Student: What surface does the binder cover on this MerR-family transcriptional regulator from Lachnospiraceae?

The target sequence is: MDLMKITEVTEKFGISSRTRRYYEQVGLLQCERPSFEKYRFYDSENISRLKQIIVLRKMQIPIKDILRIYESQDMEILVQSFVRRIEEIALSGFGKR

The starting design, a 63-residue minibinder, is: DEISRLWMEAKDQIADLYLAMLATIEEKGLGDEETAALAKETIRKIRDVQRDYEEAVAKLLAQ

Modelled complex:
Amino acid sequence: MDLMKITEVTEKFGISSRTRRYYEQVGLLQCERPSFEKYRFYDSENISRLKQIIVLRKMQIPIKDILRIYESQDMEILVQSFVRRIEEIALSGFGKR
Amino acid sequence: DEISRLWMEAKDQIADLYLAMLATIEEKGLGDEETAALAKETIRKIRDVQRDYEEAVAKLLAQ
Repeated sequence: MDLMKITEVTEKFGISSRTRRYYEQVGLLQCERPSFEKYRFYDSENISRLKQIIVLRKMQIPIKDILRIYESQDMEILVQSFVRRIEEIALSGFGKR
Repeated sequence: DEISRLWMEAKDQIADLYLAMLATIEEKGLGDEETAALAKETIRKIRDVQRDYEEAVAKLLAQ
């Protein structure tokens, strides 16, 4: 029973409905409507993915780069995104970015 | 699939390393020199996770 209603997702993760719909439109998230159910839900896989997207967005990674990371599952691209951000913090000092 | 699951696990580990670095800098009030040292250590740990992932994938593909 790891389904979460779409309305609960926006509240619990602090994203707008427009942002959530945008993630669906670009293919980062996929909701489901179980047979004969009135409401749409996200399964646990999509909730886990949303949590990770939020982390990547807080790191200021553009959505198109996040898409490329997930579509390719290219570990080097993912690692370079984090390394670049860590190097920025080390050069600029904590709290500047 | 198994490769996708390994990728997701490695991604989680890398994100956790990054967040732990930020928490340590803030909680201990690290200066610039200590922050730079922690950043280098964190990058090394992230590269280790990458290496472990690549080795695990190579083993699966060899089966």

Tutor: Its two helices lie across a mostly helical, largely hydrophobic patch that includes target Y70, M75, L78, V79, F82 and I86. Nothing here is measured in a lab: both the structures and the effect of each change are computed. Substitutions are always in the binder, and each mutant is compared with the parent, the best design so far.

Student: In the first helix, binder L22 grazes target I89, and E26 has no steady partner. Should L22Y/E26K be avoided?

Tutor: Not necessarily; it's predicted to be neutral. Both new side chains reach target F94, apparently to little benefit. The parent stays.

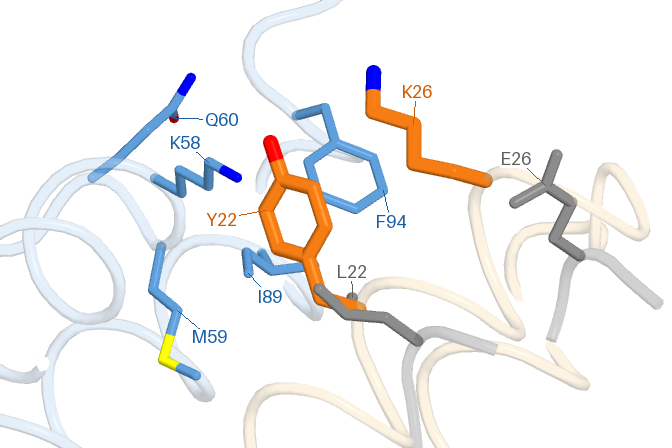
L22Y/E26K near target I89 and F94, with old side chains gray, new ones orange and target residues blue. Throughout, dashed lines are the polar contacts of just the one model drawn; the text counts only contacts that most of the models share.

Student: Binder R5 also lacks a steady partner. Is R5K/L22V likely to make the binder stickier?

Tutor: No, predicted binding is unchanged. K5 finds no partner either, while V22 meets target F94. Position 22 seems indifferent to size, and the parent stays.

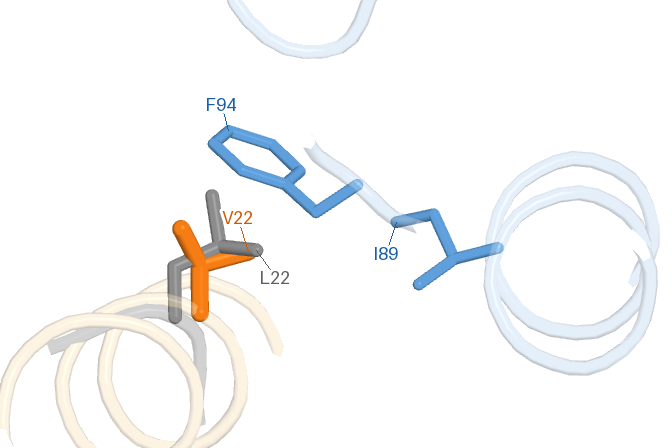
L22V with target I89 and F94.

Student: Binder I14 rests on target F82, and I46, in the second helix, on V79. Does I14L/I46V improve on the parent's binding?

Tutor: No, computed binding is on a par. L14 touches target L78, V79 and F82, V46 keeps V79, and binder I43 picks up E87. These conservative swaps probably preserve the greasy surface. Neither is kept.

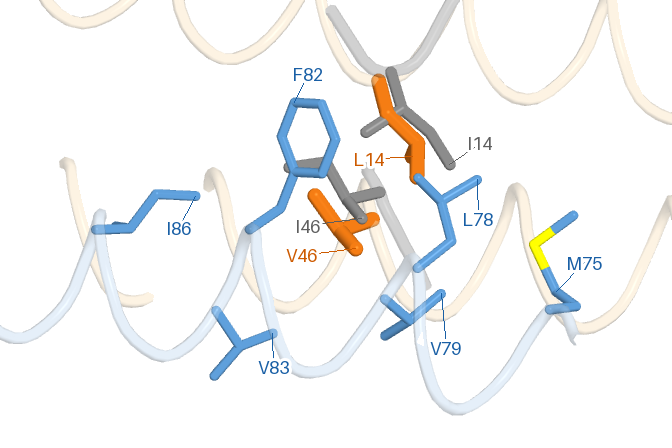
I14L/I46V with target L78, V79 and F82.

Student: Binder M8 and I25 only brush target S48 and I89, respectively. Is M8F/I25L predicted to be an improvement?

Tutor: No, roughly equal, so the parent stays. F8 lies against target Y70 and L25 against F94. Extra packing at the margins seems to add little.

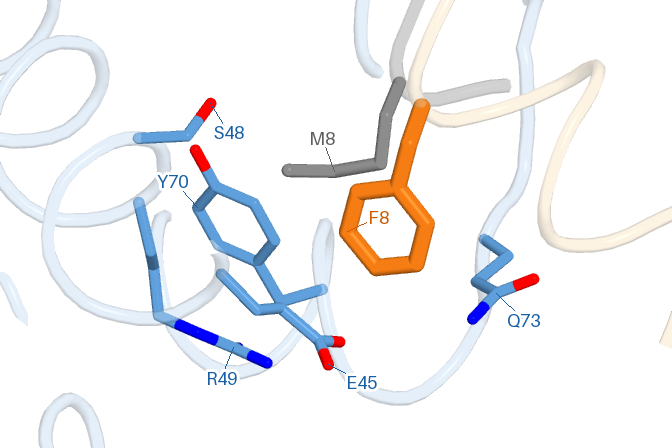
M8F near target S48 and Y70.

Student: Binder D12 skims target Q52, while Q50 sits against M75 and V79 and hydrogen-bonds to E76. Would D12Y/Q50Y bind less well than the parent?

Tutor: Yes, less well in the prediction, so it's dropped. Y12 has no steady partner. Y50 touches the same three residues without the hydrogen bond, and binder R47 loses its E76 salt bridge and V79 contact. The ring may disrupt this polar cluster, though D12Y could contribute.

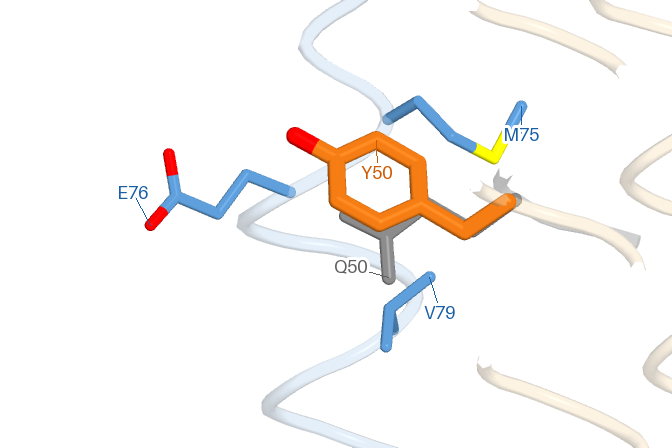
Q50Y with target M75, E76 and V79.

Student: Binder Y18 spans target M59, F82, R85, I86 and I89, and Y53 leans on M75. Should Y18M/Y53K be avoided?

Tutor: Yes, predicted binding drops. M18 keeps M59, F82 and I86 but loses R85 and I89; K53 still touches M75. Reduced coverage or the new positive charge might be responsible, but the contacts don't settle it. The parent stays.

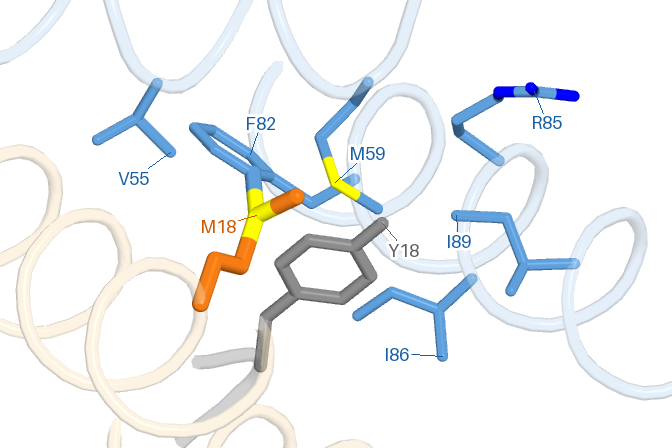
Y18M with target M59, F82, R85, I86 and I89.

Student: Binder I46 and Q50 share target V79, with Q50 also engaging M75 and E76. Is I46W/Q50H likely to be stickier?

Tutor: No, it's predicted to be far less sticky, and it's discarded. No reliable bound arrangement emerges, so there are no contacts to read. Tryptophan may be too bulky, or histidine a poor stand-in for glutamine.

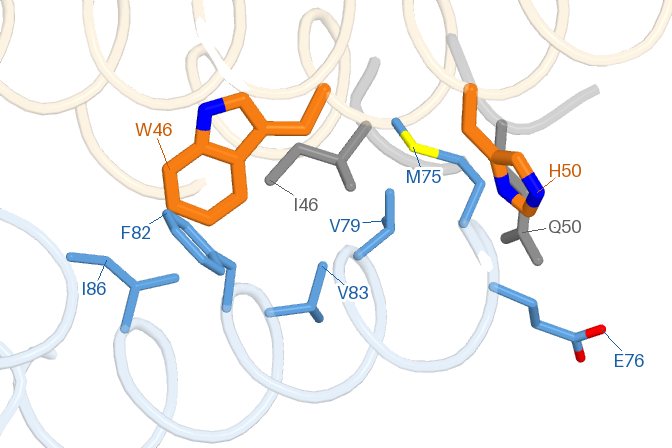
I46W/Q50H with target M75, E76, V79 and F82.

Student: Binder S4 grazes target Q73, and K11 lies against Q52, Y70 and L78. Does S4T/K11A improve binding over the parent?

Tutor: Yes, predicted binding improves greatly, and this becomes the parent. T4 packs against Q73 and hydrogen-bonds to it, while A11 only brushes Q52 and L78. Binder M8 gains contact with S48 and a backbone hydrogen bond with Q52. Burying lysine's charge in a largely hydrophobic hollow may have been costly, but T4 could share the credit.

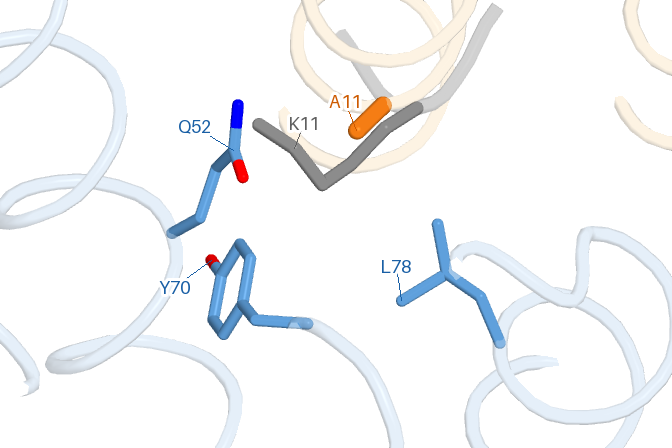
K11A with target Q52, Y70 and L78.

Student: Binder I14 touches target F82, and Q50 still bonds to E76. Is I14N/Q50H predicted to improve on the new parent?

Tutor: No, it's a large step backward, with no trustworthy placement of the binder. Asparagine puts a polar amide against a hydrophobic surface, which is usually costly. Yet both mutants that lost their pose contain Q50H, so I14N can't be singled out. The parent stays.

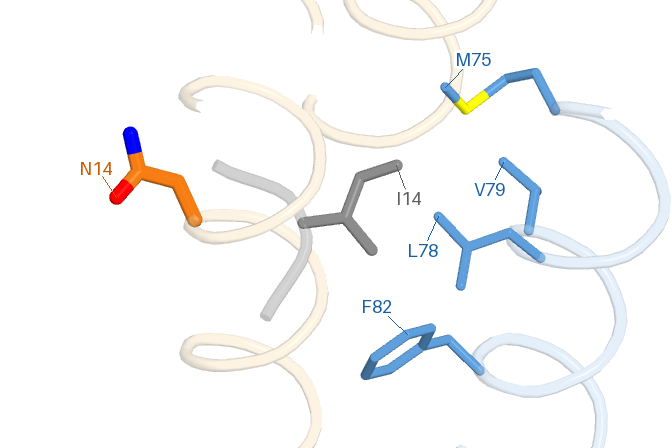
I14N, overlaid on the parent's pose, with target L78, V79 and F82.

Student: Binder A11 lightly touches target Q52 and L78, and T35 skims I89. Would A11F/T35I bind less well?

Tutor: No, it's expected to bind better, and it becomes the parent. F11 nestles among target Q52, L56, Y70, L78 and F82, although binder M8 loses S48. I35 only grazes I89 and A90. The ring filling the hollow is the likelier cause, though it isn't isolated. That would suggest lysine's drawback was charge rather than bulk.

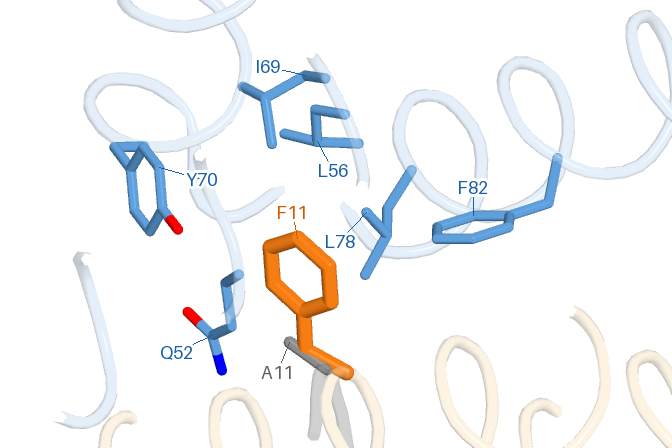
A11F with target Q52, L56, Y70, L78 and F82.

Student: Binder W7 contacts target I69, Y70, Q73, M75 and L78, and hydrogen-bonds to the Q73 backbone. A39 brushes I86 and A90. Should W7H/A39M be avoided?

Tutor: Yes, modelled binding drops, so the parent stays. H7 retains only Q73 and M75, and binder T4 stops packing against Q73. M39 reaches I86, I89 and A90, and binder Y53 bonds to the Q73 backbone, but these gains apparently can't replace tryptophan's broad ring.

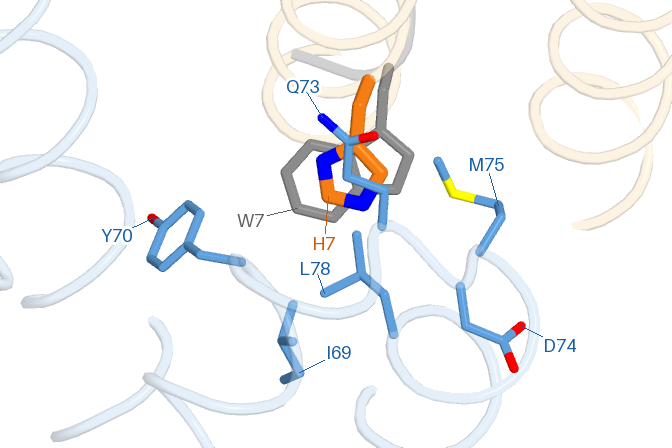
W7H with target I69, Y70, Q73, M75 and L78.

Student: Binder F11 fills the hollow by target L56, Y70, L78 and F82, and Q50 bonds to E76. Is F11A/Q50E likely to be stickier?

Tutor: No, it's predicted to be less sticky and isn't kept. A11 holds only Q52. E50 loses the E76 hydrogen bond, binder R47 its salt bridge, M8 its Q52 packing and A15 its F82 contact, though binder D16 gains a salt bridge with target K51. An emptied hollow and repulsion between E50 and E76 could both contribute.

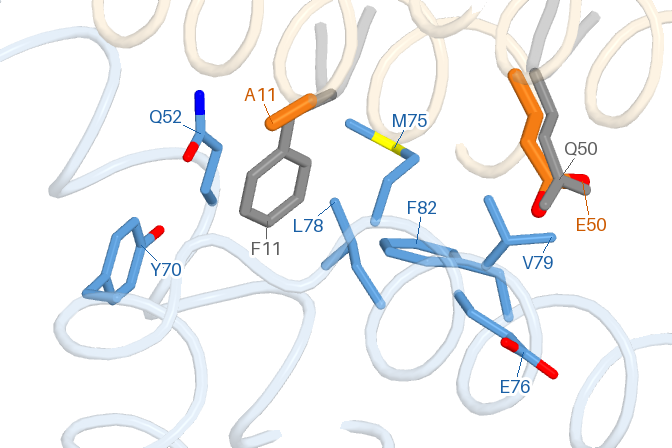
F11A/Q50E with target Q52, Y70, E76, L78 and F82.

Student: Binder W7 covers the patch around target I69, Y70 and L78, while A15 touches V55 and F82. Does W7R/A15M improve binding?

Tutor: No, computed binding declines, and the parent stays. R7 hydrogen-bonds to the I69 and S72 backbones and touches S72, Q73 and M75, but gives up Y70 and L78. M15 trades F82 for Q52. Nearby contacts reshuffle, with binder T4 letting go of Q73. As with histidine, losing the large hydrophobic ring is a plausible cause.

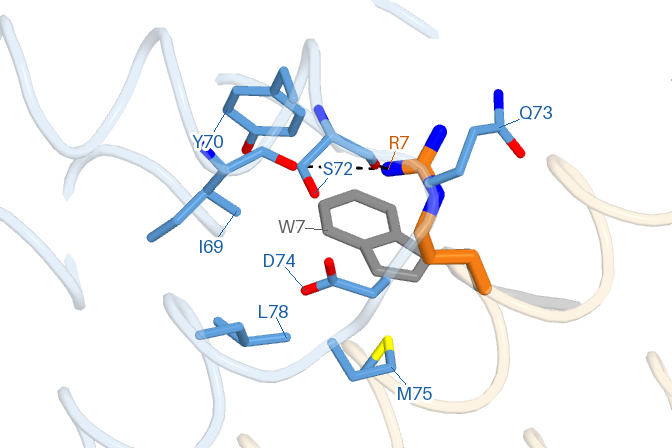
W7R with target I69, Y70, S72, Q73, M75 and L78.

Student: Binder A39 sits lightly by target I86 and A90, and Y53 rests on M75. Is A39I/Y53E predicted to be an improvement?

Tutor: No, roughly equal, so neither is kept. I39 packs against I86 and A90, and E53 still touches M75. Position 53 apparently doesn't need a ring.

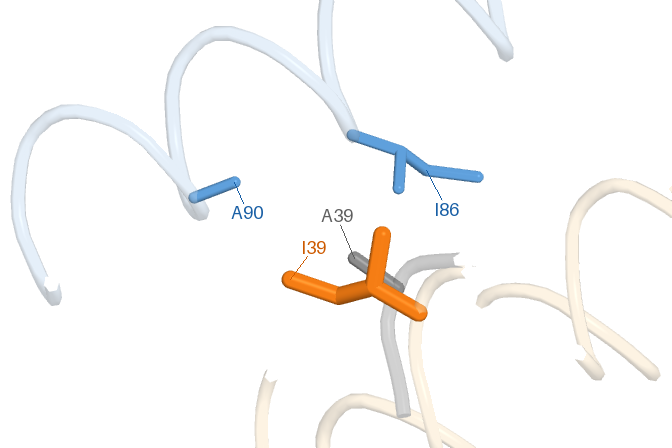
A39I with target I86 and A90.

Student: Binder Y18 now spans target V55, M59, F82, R85, I86 and I89, and L19 touches V55. Would Y18I/L19N bind less well?

Tutor: No, about as well by prediction; the parent stays. I18 gives up R85 and I89, and binder A15 loses F82. Meanwhile N19 hydrogen-bonds to target K58, and binder L22 gains K58 and M59, perhaps compensating. M18 shed the same two contacts, so that loss alone may not explain its mutant's decline.

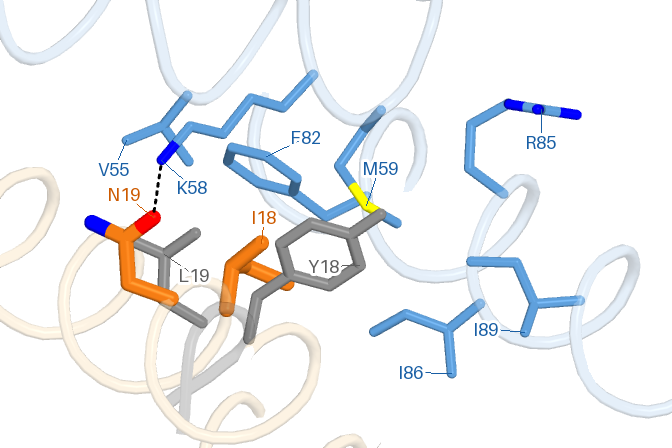
Y18I/L19N with target V55, K58, M59, F82 and I86.

Student: Binder L19 rests on target V55, and A39 skims I86 and A90. Should L19Q/A39Q be avoided?

Tutor: Not necessarily; it's neutral in the prediction and isn't carried forward. Q19 loosens from V55 and binder Y18 loses I89, while Q39 packs against I86 and A90 and bonds to the I86 backbone. These edge positions seem to accept polar side chains.

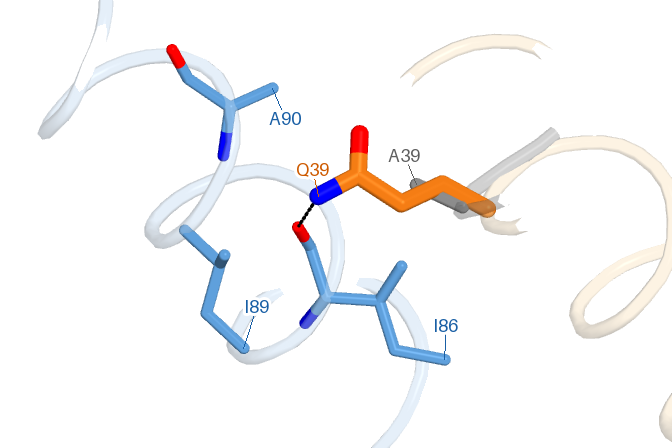
A39Q with target I86, I89 and A90.

Student: Which design is best overall?

Tutor: The one carrying S4T/K11F/T35I. It has a confidently modelled interface and is predicted to bind far better than the start.

Its sequence is: DEITRLWMEAFDQIADLYLAMLATIEEKGLGDEEIAALAKETIRKIRDVQRDYEEAVAKLLAQ

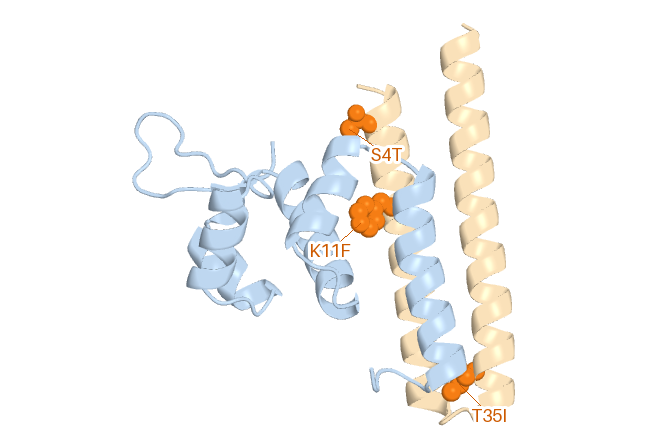
The final complex, with the target pale blue, the binder pale orange and side chains that differ from the start as orange spheres.

Student: What does this target want from a binder?

Tutor: The predictions favor a hydrophobic center with polar contacts at its rim, though paired substitutions leave individual credit uncertain. Binder position 7 suits tryptophan, covering target I69, Y70, M75 and L78. Position 11 suits phenylalanine, in the hollow by L56, Y70, L78 and F82. Positions 14 and 46 suit medium aliphatic side chains against F82 and V79, and position 18 a hydrophobic one across M59, F82 and I86. At the rim, the favored design has binder T4 bonding to target Q73, and binder Q50 and R47 engaging target E76.

Positions 19, 22, 39 and 53 look more tolerant, and reaching target F94 brings no predicted gain. The predictions argue against lysine at 11, histidine or arginine at 7, and tyrosine, histidine or glutamate at 50. Asparagine at 14, tryptophan at 46 and the Y18M/Y53K pair are also suspect.